Interviewer: Our target is an alcohol dehydrogenase from Obtectomera, possibly a single domain of it: MDINSMAVMEWTVKFYKYMSLANGGKGGTIINVSSIFGYRITPFIPYYHASKYAVLGFSKSMGHEKNFQKFGVRVVTLCPGLTHTNLTANPNAWEDLLDEFVEDLQSNYDWQDPSAIGDGTVEIFREGDSGSAWVVEGSRPAEKIKF

The starting binder is a nanobody, numbered sequentially along its chain rather than by an antibody scheme: EVQLVESGGGLVQAGDSLRLSCTASGRTRFIVVMAWFRQAPGKEREFVSVINLKKGRTDYADSVRGRFSISADSAKNTVYLQMNSLKPEDTAVYYCAVIRGVSPYPEGLLALAGHWGQGTQVTVSS

In silico complex, binder last:
């Protein structure tokens, strides 16, 4: 599990404790960001998959209905699809799979602008049940993921 | 490895049409996005047009939109650039390239080009 996913989990716990009714907080909402690759698998990016799977599982547990009812902190996961950023313009893959990964990225995904993530974040802030995860892909409205 | 060979360039008069071809050979299995660029003497290489061979999507530089059309024949591993209503400012060496990344902006595609052809000269006289 890499430093990026560990940092998300550590900060989430800190914010959760501050907000928790059990610690004198007023409740609230935490939205963690995973990825479609936090619940979908490709052969190209095993470390990225592992880190995003971890964020998703962690967030679903913290947001479990029993925790929300007791502590008043709603935890919702946003799972973006492929989004145009400087980070995604030049992808990388393990082993010698980069050519195949680039082919996959160019062929099989509906890429979106970052504004779609912002719109989806507002939607799930308004609509998302604690412990739920939502995909925002292809500039479409946020859609609740069924596991 | 991938080799790209452009053809179809030449000397024409303003208003004329030309059709450029770019044929790919070698390791072509993973080619999805191909583009045309051009370079006039003393200028930087600039984007002209792009096609996604799987999705069929195309895009064009503003300077050629409505005049140029990109298409492909997958059976022949060939991409075409139909250039109509040519102007003297279209004079350049035209290059085809394989694009090895994803960008929403045509300006970013030059940096993502991974394989280049040798180029074909297009000269448009007034």
């Amino acid at each position: 599990m890499d430093i990026n996913s560990m940092a998300v989990m550590e900060w989430t716990v800190k914010f959760y404790k501050y907000m928790s009714l059990a610690n004198g907080g007023k409740g609230g909402t935490i939205i963690n960001v995973s990825s479609i690759f936090g619940y979908r698998i490709t052969p190209f990016i095993p470390y990225y998959h592992a880190s995003k799977y971890a964020v998703l599982g962690f967030s679903k547990s913290m947001g479990h209905e029993k925790n929300f009812q007791k502590f008043g902190v709603r935890v919702v996961t946003l799972c973006p699809g492929l989004t145009h950023t400087n980070l995604t313009a030049n992808p990388n893959a393990w082993e010698d799979l980069l050519d195949e990964f680039v082919e996959d990225l160019q062929s099989n995904y509906d890429w979106q602008d970052p504004s779609a993530i912002g719109d989806g974040t507002v939607e799930i802030f308004r609509e998302g049940d604690s412990g739920s995860a939502w995909v925002v892909e292809g500039s479409r409205p946020a859609e609740k993921i069924k596991f | 490895e991938v080799q790209l060979v452009e053809s179809g360039g030449g000397l024409v008069q303003a208003g004329d049409s030309l059709r450029l071809s770019c044929t790919a050979s070698g390791r072509t299995r993973f080619i999805v996005v191909m583009a045309w660029f051009r370079q006039a003497p003393g200028k930087e290489r600039e984007f002209v047009s792009v096609i996604n061979l799987k999705k069929g999507r195309t895009d064009y530089a503003d300077s050629v939109r409505g005049r140029f059309s990109i298409s492909a024949d997958s059976a022949k591993n060939t991409v075409y650039l139909q250039m109509n209503s040519l102007k003297p400012e279209d004079t350049a060496v035209y290059y085809c390239a394989v694009i090895r990344g994803v960008s929403p902006y045509p300006e970013g595609l030059l940096a993502l080009a991974g394989h280049w052809g040798q180029g074909t000269q297009v000269t448009v006289s007034s």

How does it sit?

Designer: The structures here are models, so every effect on binding is a prediction rather than a measurement. The nanobody lies against a target helix running through D99 to S107, and the neighboring loops. In CDR1, R27 forms a salt bridge with target D99, F30 rests against D99, E100 and E103, V32 touches E103 and Q106, and V33 meets Q106. In CDR2, N52 hydrogen-bonds to the target's Q106 backbone, K54 and K55 lean on S107, and K55 bonds to the Y109 backbone. In CDR3, the backbones of I99 and G101 bond to target Q106, R100 pairs with D99, V102 touches W111, and P104 meets H84.

Interviewer: What happens with the binder replacements R27→K, F30→K, V33→Y and P104→H?

Designer: That design comes out far behind in the prediction. It has no reliable placement, so its new contacts are unknown. Lysines keep the charge at 27 but remove the ring lying along the target helix at 30, while histidine removes a rigid proline beside target H84. No single replacement can be blamed.

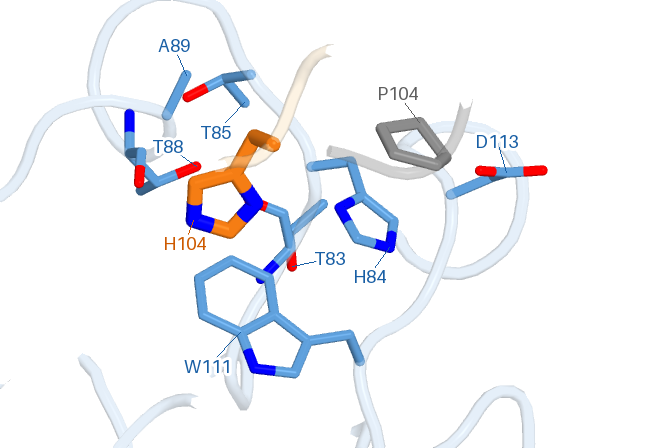
P104→H, overlaid on the earlier pose near target H84, with the old side chain gray, the new one orange and target residues blue. The close-ups each come from a single predicted structure, whose polar contacts are dashed; a bond that most other predictions lack is treated as absent in the text.

Interviewer: Back on the starting sequence, what about F30→W, V32→N, I99→L and P104→F?

Designer: These are expected to hurt badly, and the model finds no convincing pose. Tryptophan keeps an aromatic ring for target D99, E100 and E103 but needs more room, and asparagine makes the contact with E103 and Q106 polar. The CDR3 replacements could also reshape that loop.

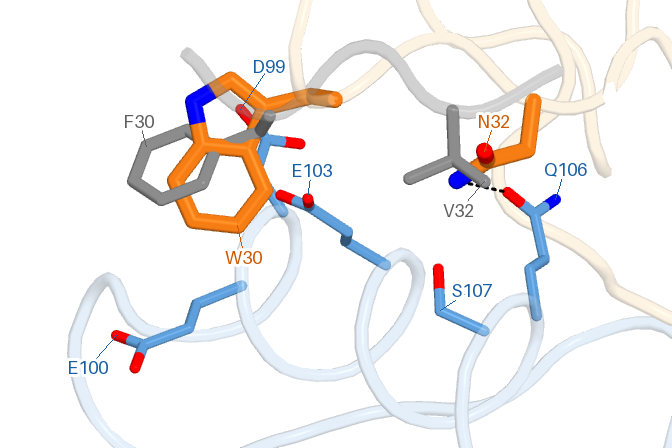
F30→W and V32→N beside target D99, E100, E103 and Q106.

Interviewer: And G108→R with A111→S, both in CDR3?

Designer: This design comes out ahead in the prediction and becomes the parent sequence. Neither original residue has a lasting target contact. Binder R108 now hydrogen-bonds to target N86, while S111 still makes no stable contact. Arginine's reach and hydrogen-bond donors plausibly explain the gain, though the serine could contribute indirectly.

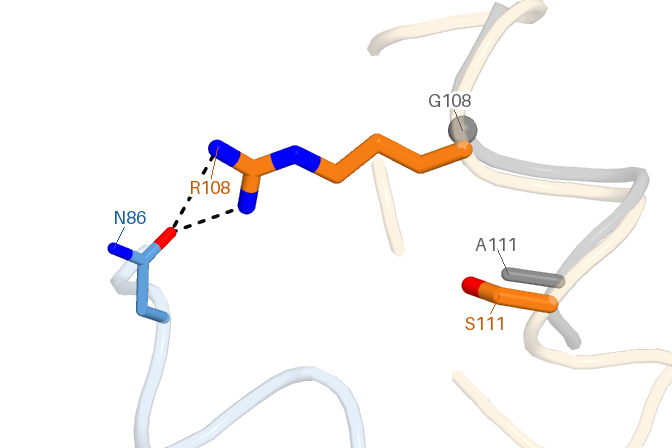
G108→R and A111→S, shown with target N86.

Interviewer: How does that parent take V32→A and G101→A?

Designer: The result is far inferior by the score, with no dependable pose. Alanine shortens the side chain touching target E103 and Q106, and adds a methyl group where the binder's G101 backbone bonds to Q106. Lost packing or a crowded loop could each explain it.

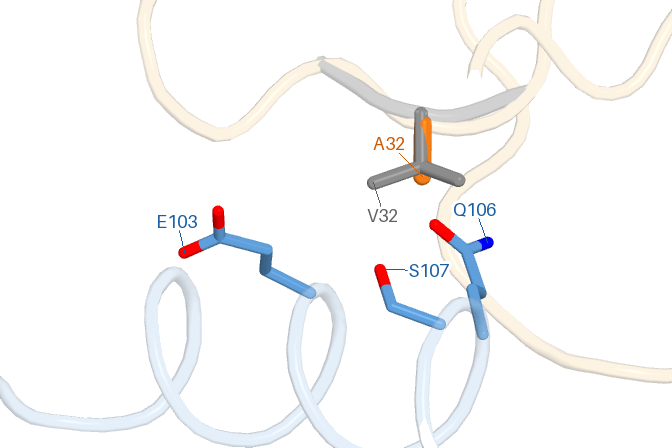
V32→A, overlaid on the earlier pose near target E103, Q106 and S107.

Interviewer: Suppose V32→A comes with R57→I, V102→I and E107→Q.

Designer: That combination is predicted to be helpful, and it is carried forward as the parent sequence. Binder V102 already has a backbone-to-backbone hydrogen bond with target A89 and touches W111. Isoleucine keeps both and also reaches P91 and L105, so its extra carbon may fill a hydrophobic patch better, though the credit can't be separated from the other replacements. Binder positions 57 and 107 make no lasting contact before or after. A32 keeps target E103 but loses Q106, and the salt bridge from binder R27 to target D99 disappears. Since alanine at 32 is tolerated here, suspicion for the previous design shifts toward G101→A.

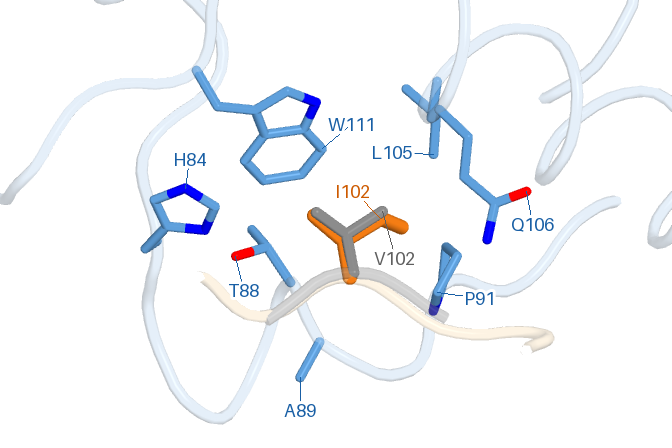
V102→I among target A89, P91, L105 and W111.

Interviewer: What do I99→V and G101→A do to this parent?

Designer: They put it far behind in the prediction, and its placement becomes uncertain. Both original residues bond to target Q106 through their backbones. The replacements keep those backbone groups, so I infer that the trouble is the loop's shape or the space around it.

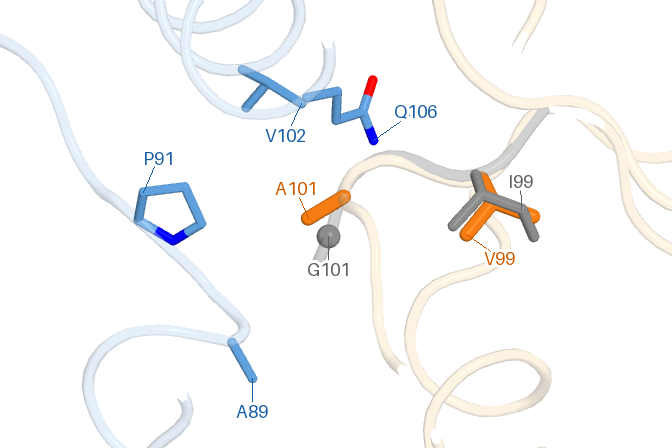
I99→V and G101→A, overlaid on the earlier pose near target A89, P91, V102 and Q106.

Interviewer: And G101→A with L110→E?

Designer: A large loss is predicted, again without a trustworthy pose. Binder L110 has no regular target contact, although a charge there could disturb the nanobody's own packing. The recurring replacement is at G101, whose backbone bonds to target Q106 in the parent.

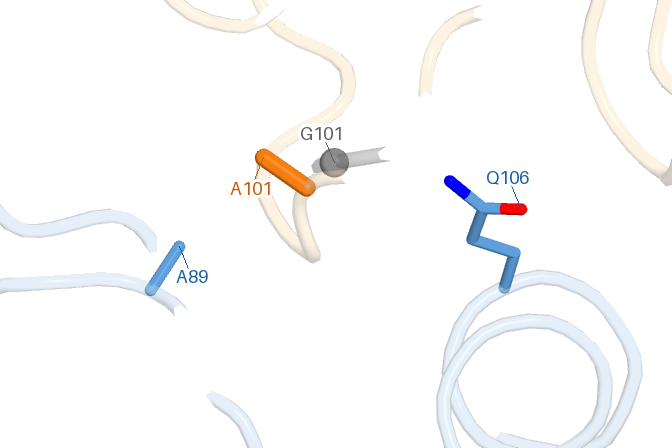
G101→A beside target A89 and Q106.

Interviewer: What about F30→K, I99→Y, I102→F and L112→M?

Designer: The design is much inferior by the score, and the model can't place it securely. In the parent, binder I102 fits against target P91, L105 and W111, and L112 only grazes A89 and N90. Rings at 99 and 102 may crowd CDR3. Lysine at 30 might seem suited to the acidic helix, but any benefit is invisible in this combination.

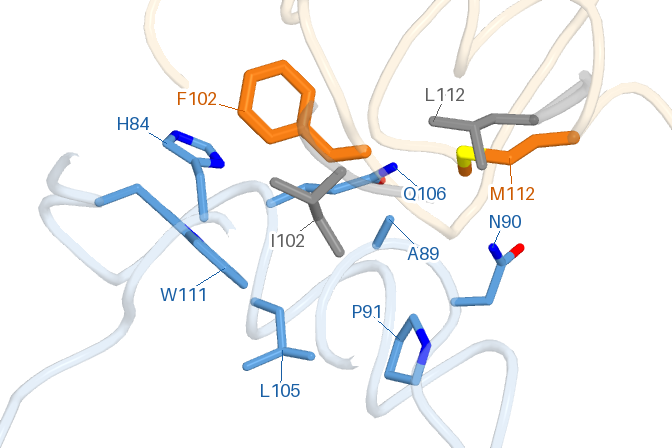
I102→F and L112→M, overlaid on the earlier pose near target A89, N90, P91, L105 and W111.

Interviewer: Take F30→Q, A32→S, V33→G and R100→Y.

Designer: Together they are expected to hurt severely. No clear pose emerges, but we can see what is given up: nonpolar side chains along target D99 to Q106, and the positive charge that binder R100 pairs with D99. Tyrosine cannot form that salt bridge.

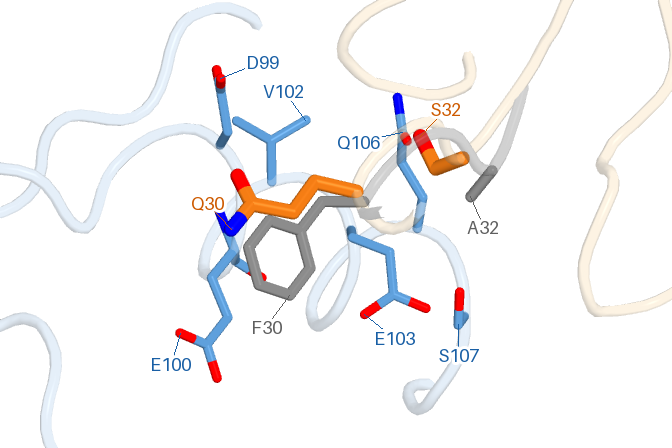
F30→Q and A32→S, overlaid on the earlier pose near target D99, E100 and E103.

Interviewer: How about G101→A with L109→R?

Designer: This pair is predicted to be very harmful and leaves the pose unresolved. Binder L109 makes no persistent target contact, so the direct change at the interface is again at G101, beside target Q106. Glycine can adopt backbone angles that strain other residues, which may matter here.

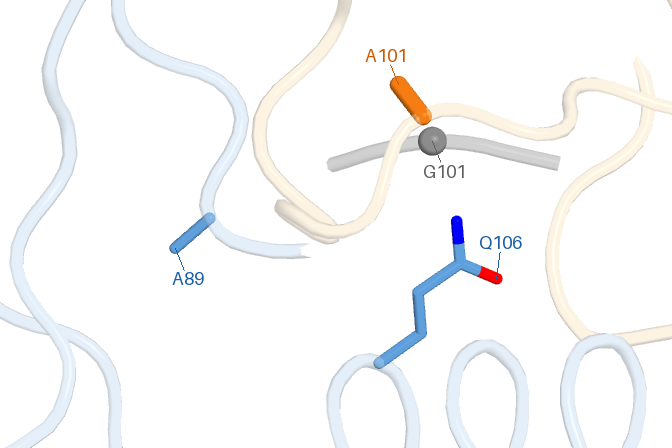
G101→A with target A89 and Q106.

Interviewer: And if G101→A is paired with I31→V?

Designer: It also comes out far behind in the prediction, with no credible placement. Trimming binder I31 is a mild change to a residue without stable target contacts. That strengthens the case that the backbone bond to target Q106 depends on glycine, although G101→A is not tested alone.

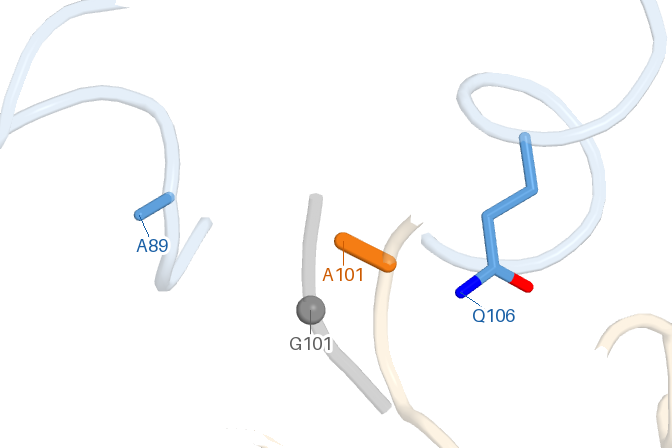
G101→A, overlaid on the earlier pose beside target A89 and Q106.

Interviewer: What do you expect from F30→L and I102→S?

Designer: They should hurt greatly, according to the prediction, which gives no firm pose. Leucine stays hydrophobic but lacks the flat ring that covers target D99, E100 and E103. Serine could in principle keep the backbone bond to target A89, but it is small and polar where isoleucine meets P91, L105 and W111.

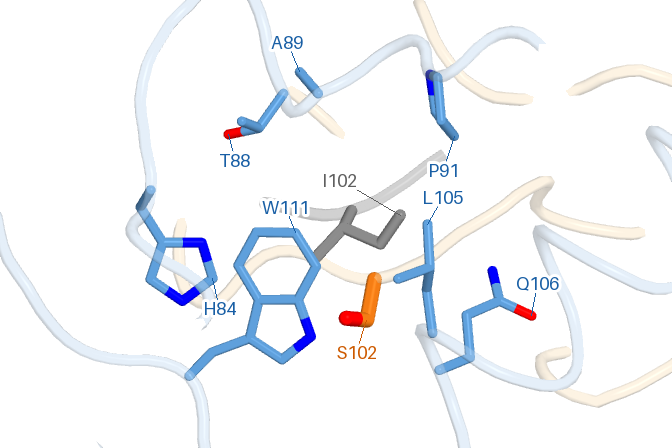
I102→S, overlaid on the earlier pose among target A89, P91, L105 and W111.

Interviewer: What about I102→Y and L112→Y?

Designer: By the score, this design is far inferior, and its position on the target is unsettled. Tyrosine is much bulkier than the isoleucine nestled against target P91, L105 and W111, and the other ring replaces a leucine that just brushes A89 and N90. With the phenylalanine and serine designs, this suggests that 102 suits a medium aliphatic side chain, though each carries other replacements.

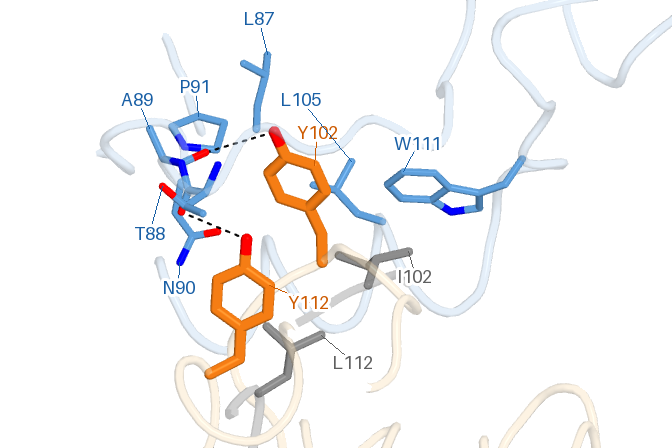
I102→Y and L112→Y near target A89, N90, P91, L105 and W111.

Interviewer: Consider F30→G, A32→R, V33→Y and L112→V.

Designer: The predicted harm is large, and no pose is well supported. Glycine removes the side chain lying along target D99, E100 and E103. Arginine could in principle pair with E103, but both it and tyrosine add bulk where small residues sit close to the helix.

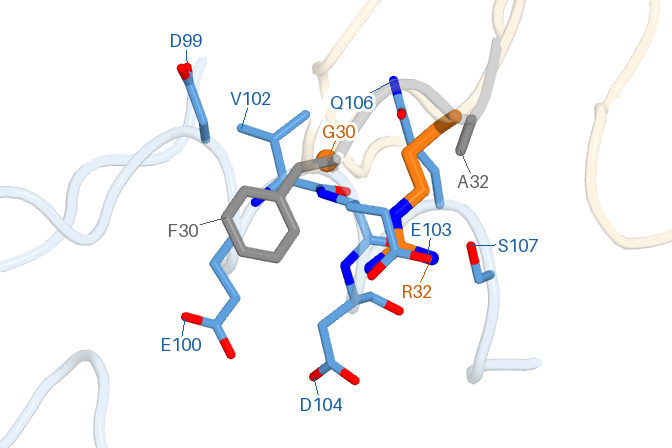
F30→G and A32→R, overlaid on the earlier pose near target D99, E100 and E103.

Interviewer: And F30→E, I99→L, S103→D and P104→A?

Designer: That set falls far behind in the prediction, with its placement in doubt. Glutamate would face the target's acidic D99, E100 and E103, so repulsion is plausible, although losing the ring is the feature shared by all the replacements at 30. Binder S103 only skims target H84, while replacing P104 alters a firmer contact there and may loosen the loop.

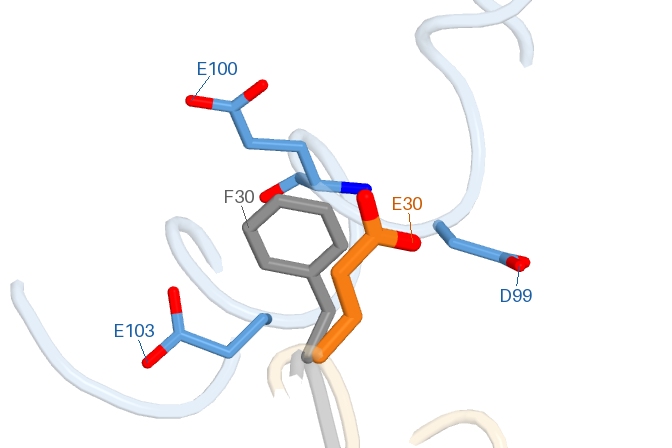
F30→E, overlaid on the earlier pose beside target D99, E100 and E103.

Interviewer: What happens with N52→L and G101→D?

Designer: They are expected to hurt heavily, and the model settles on no pose. Leucine's side chain cannot make the hydrogen bond from binder N52 to the target's Q106 backbone. Aspartate, like alanine, adds a side chain at 101 where there may be no room. Both threaten the hold on Q106.

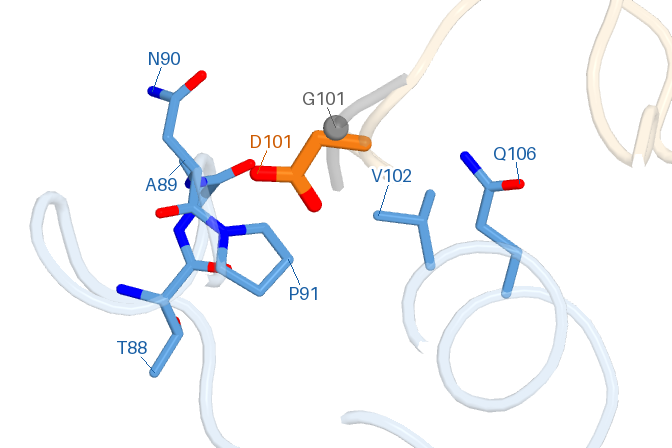
G101→D, overlaid on the earlier pose near target A89, P91, V102 and Q106.

Interviewer: Which design is best overall?

Designer: The parent sequence carrying V32→A, R57→I, V102→I, E107→Q, G108→R and A111→S. It comes out far ahead of the start in the prediction, with moderate confidence in its modeled interface.

Its sequence is: EVQLVESGGGLVQAGDSLRLSCTASGRTRFIAVMAWFRQAPGKEREFVSVINLKKGITDYADSVRGRFSISADSAKNTVYLQMNSLKPEDTAVYYCAVIRGISPYPQRLLSLAGHWGQGTQVTVSS

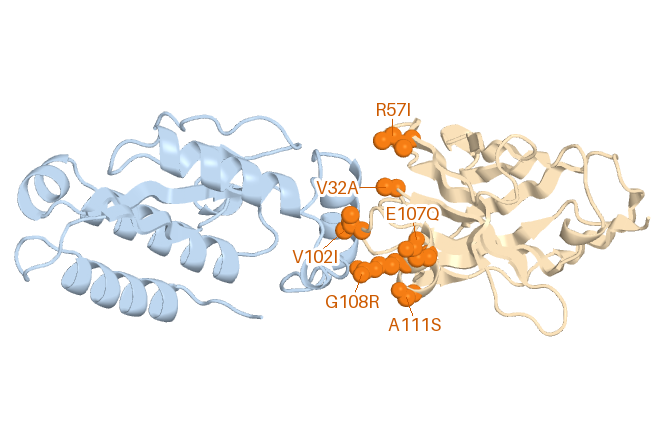
The whole final complex, with the target pale blue, the binder pale orange and side chains that differ from the start as orange spheres.

Interviewer: So what does this target want from a binder?

Designer: The predictions favor hydrogen bonds around target Q106, from the binder's N52 side chain and the backbones of I99 and G101, with V33 alongside and K54 and K55 against target S107. Along the acidic part of the helix, they favor phenylalanine at binder position 30, a small residue at 32, and arginine at 100 to pair with target D99. The target's P91, L105 and W111 patch appears to suit isoleucine at binder 102. At the edge, proline at binder 104 meets target H84, and arginine at 108 reaches target N86.

The predictions argue most consistently against any side chain at binder 101 and against replacing F30, and they also disfavor aromatic or small polar residues at 102. Because the replacements come in groups, these preferences remain inferences.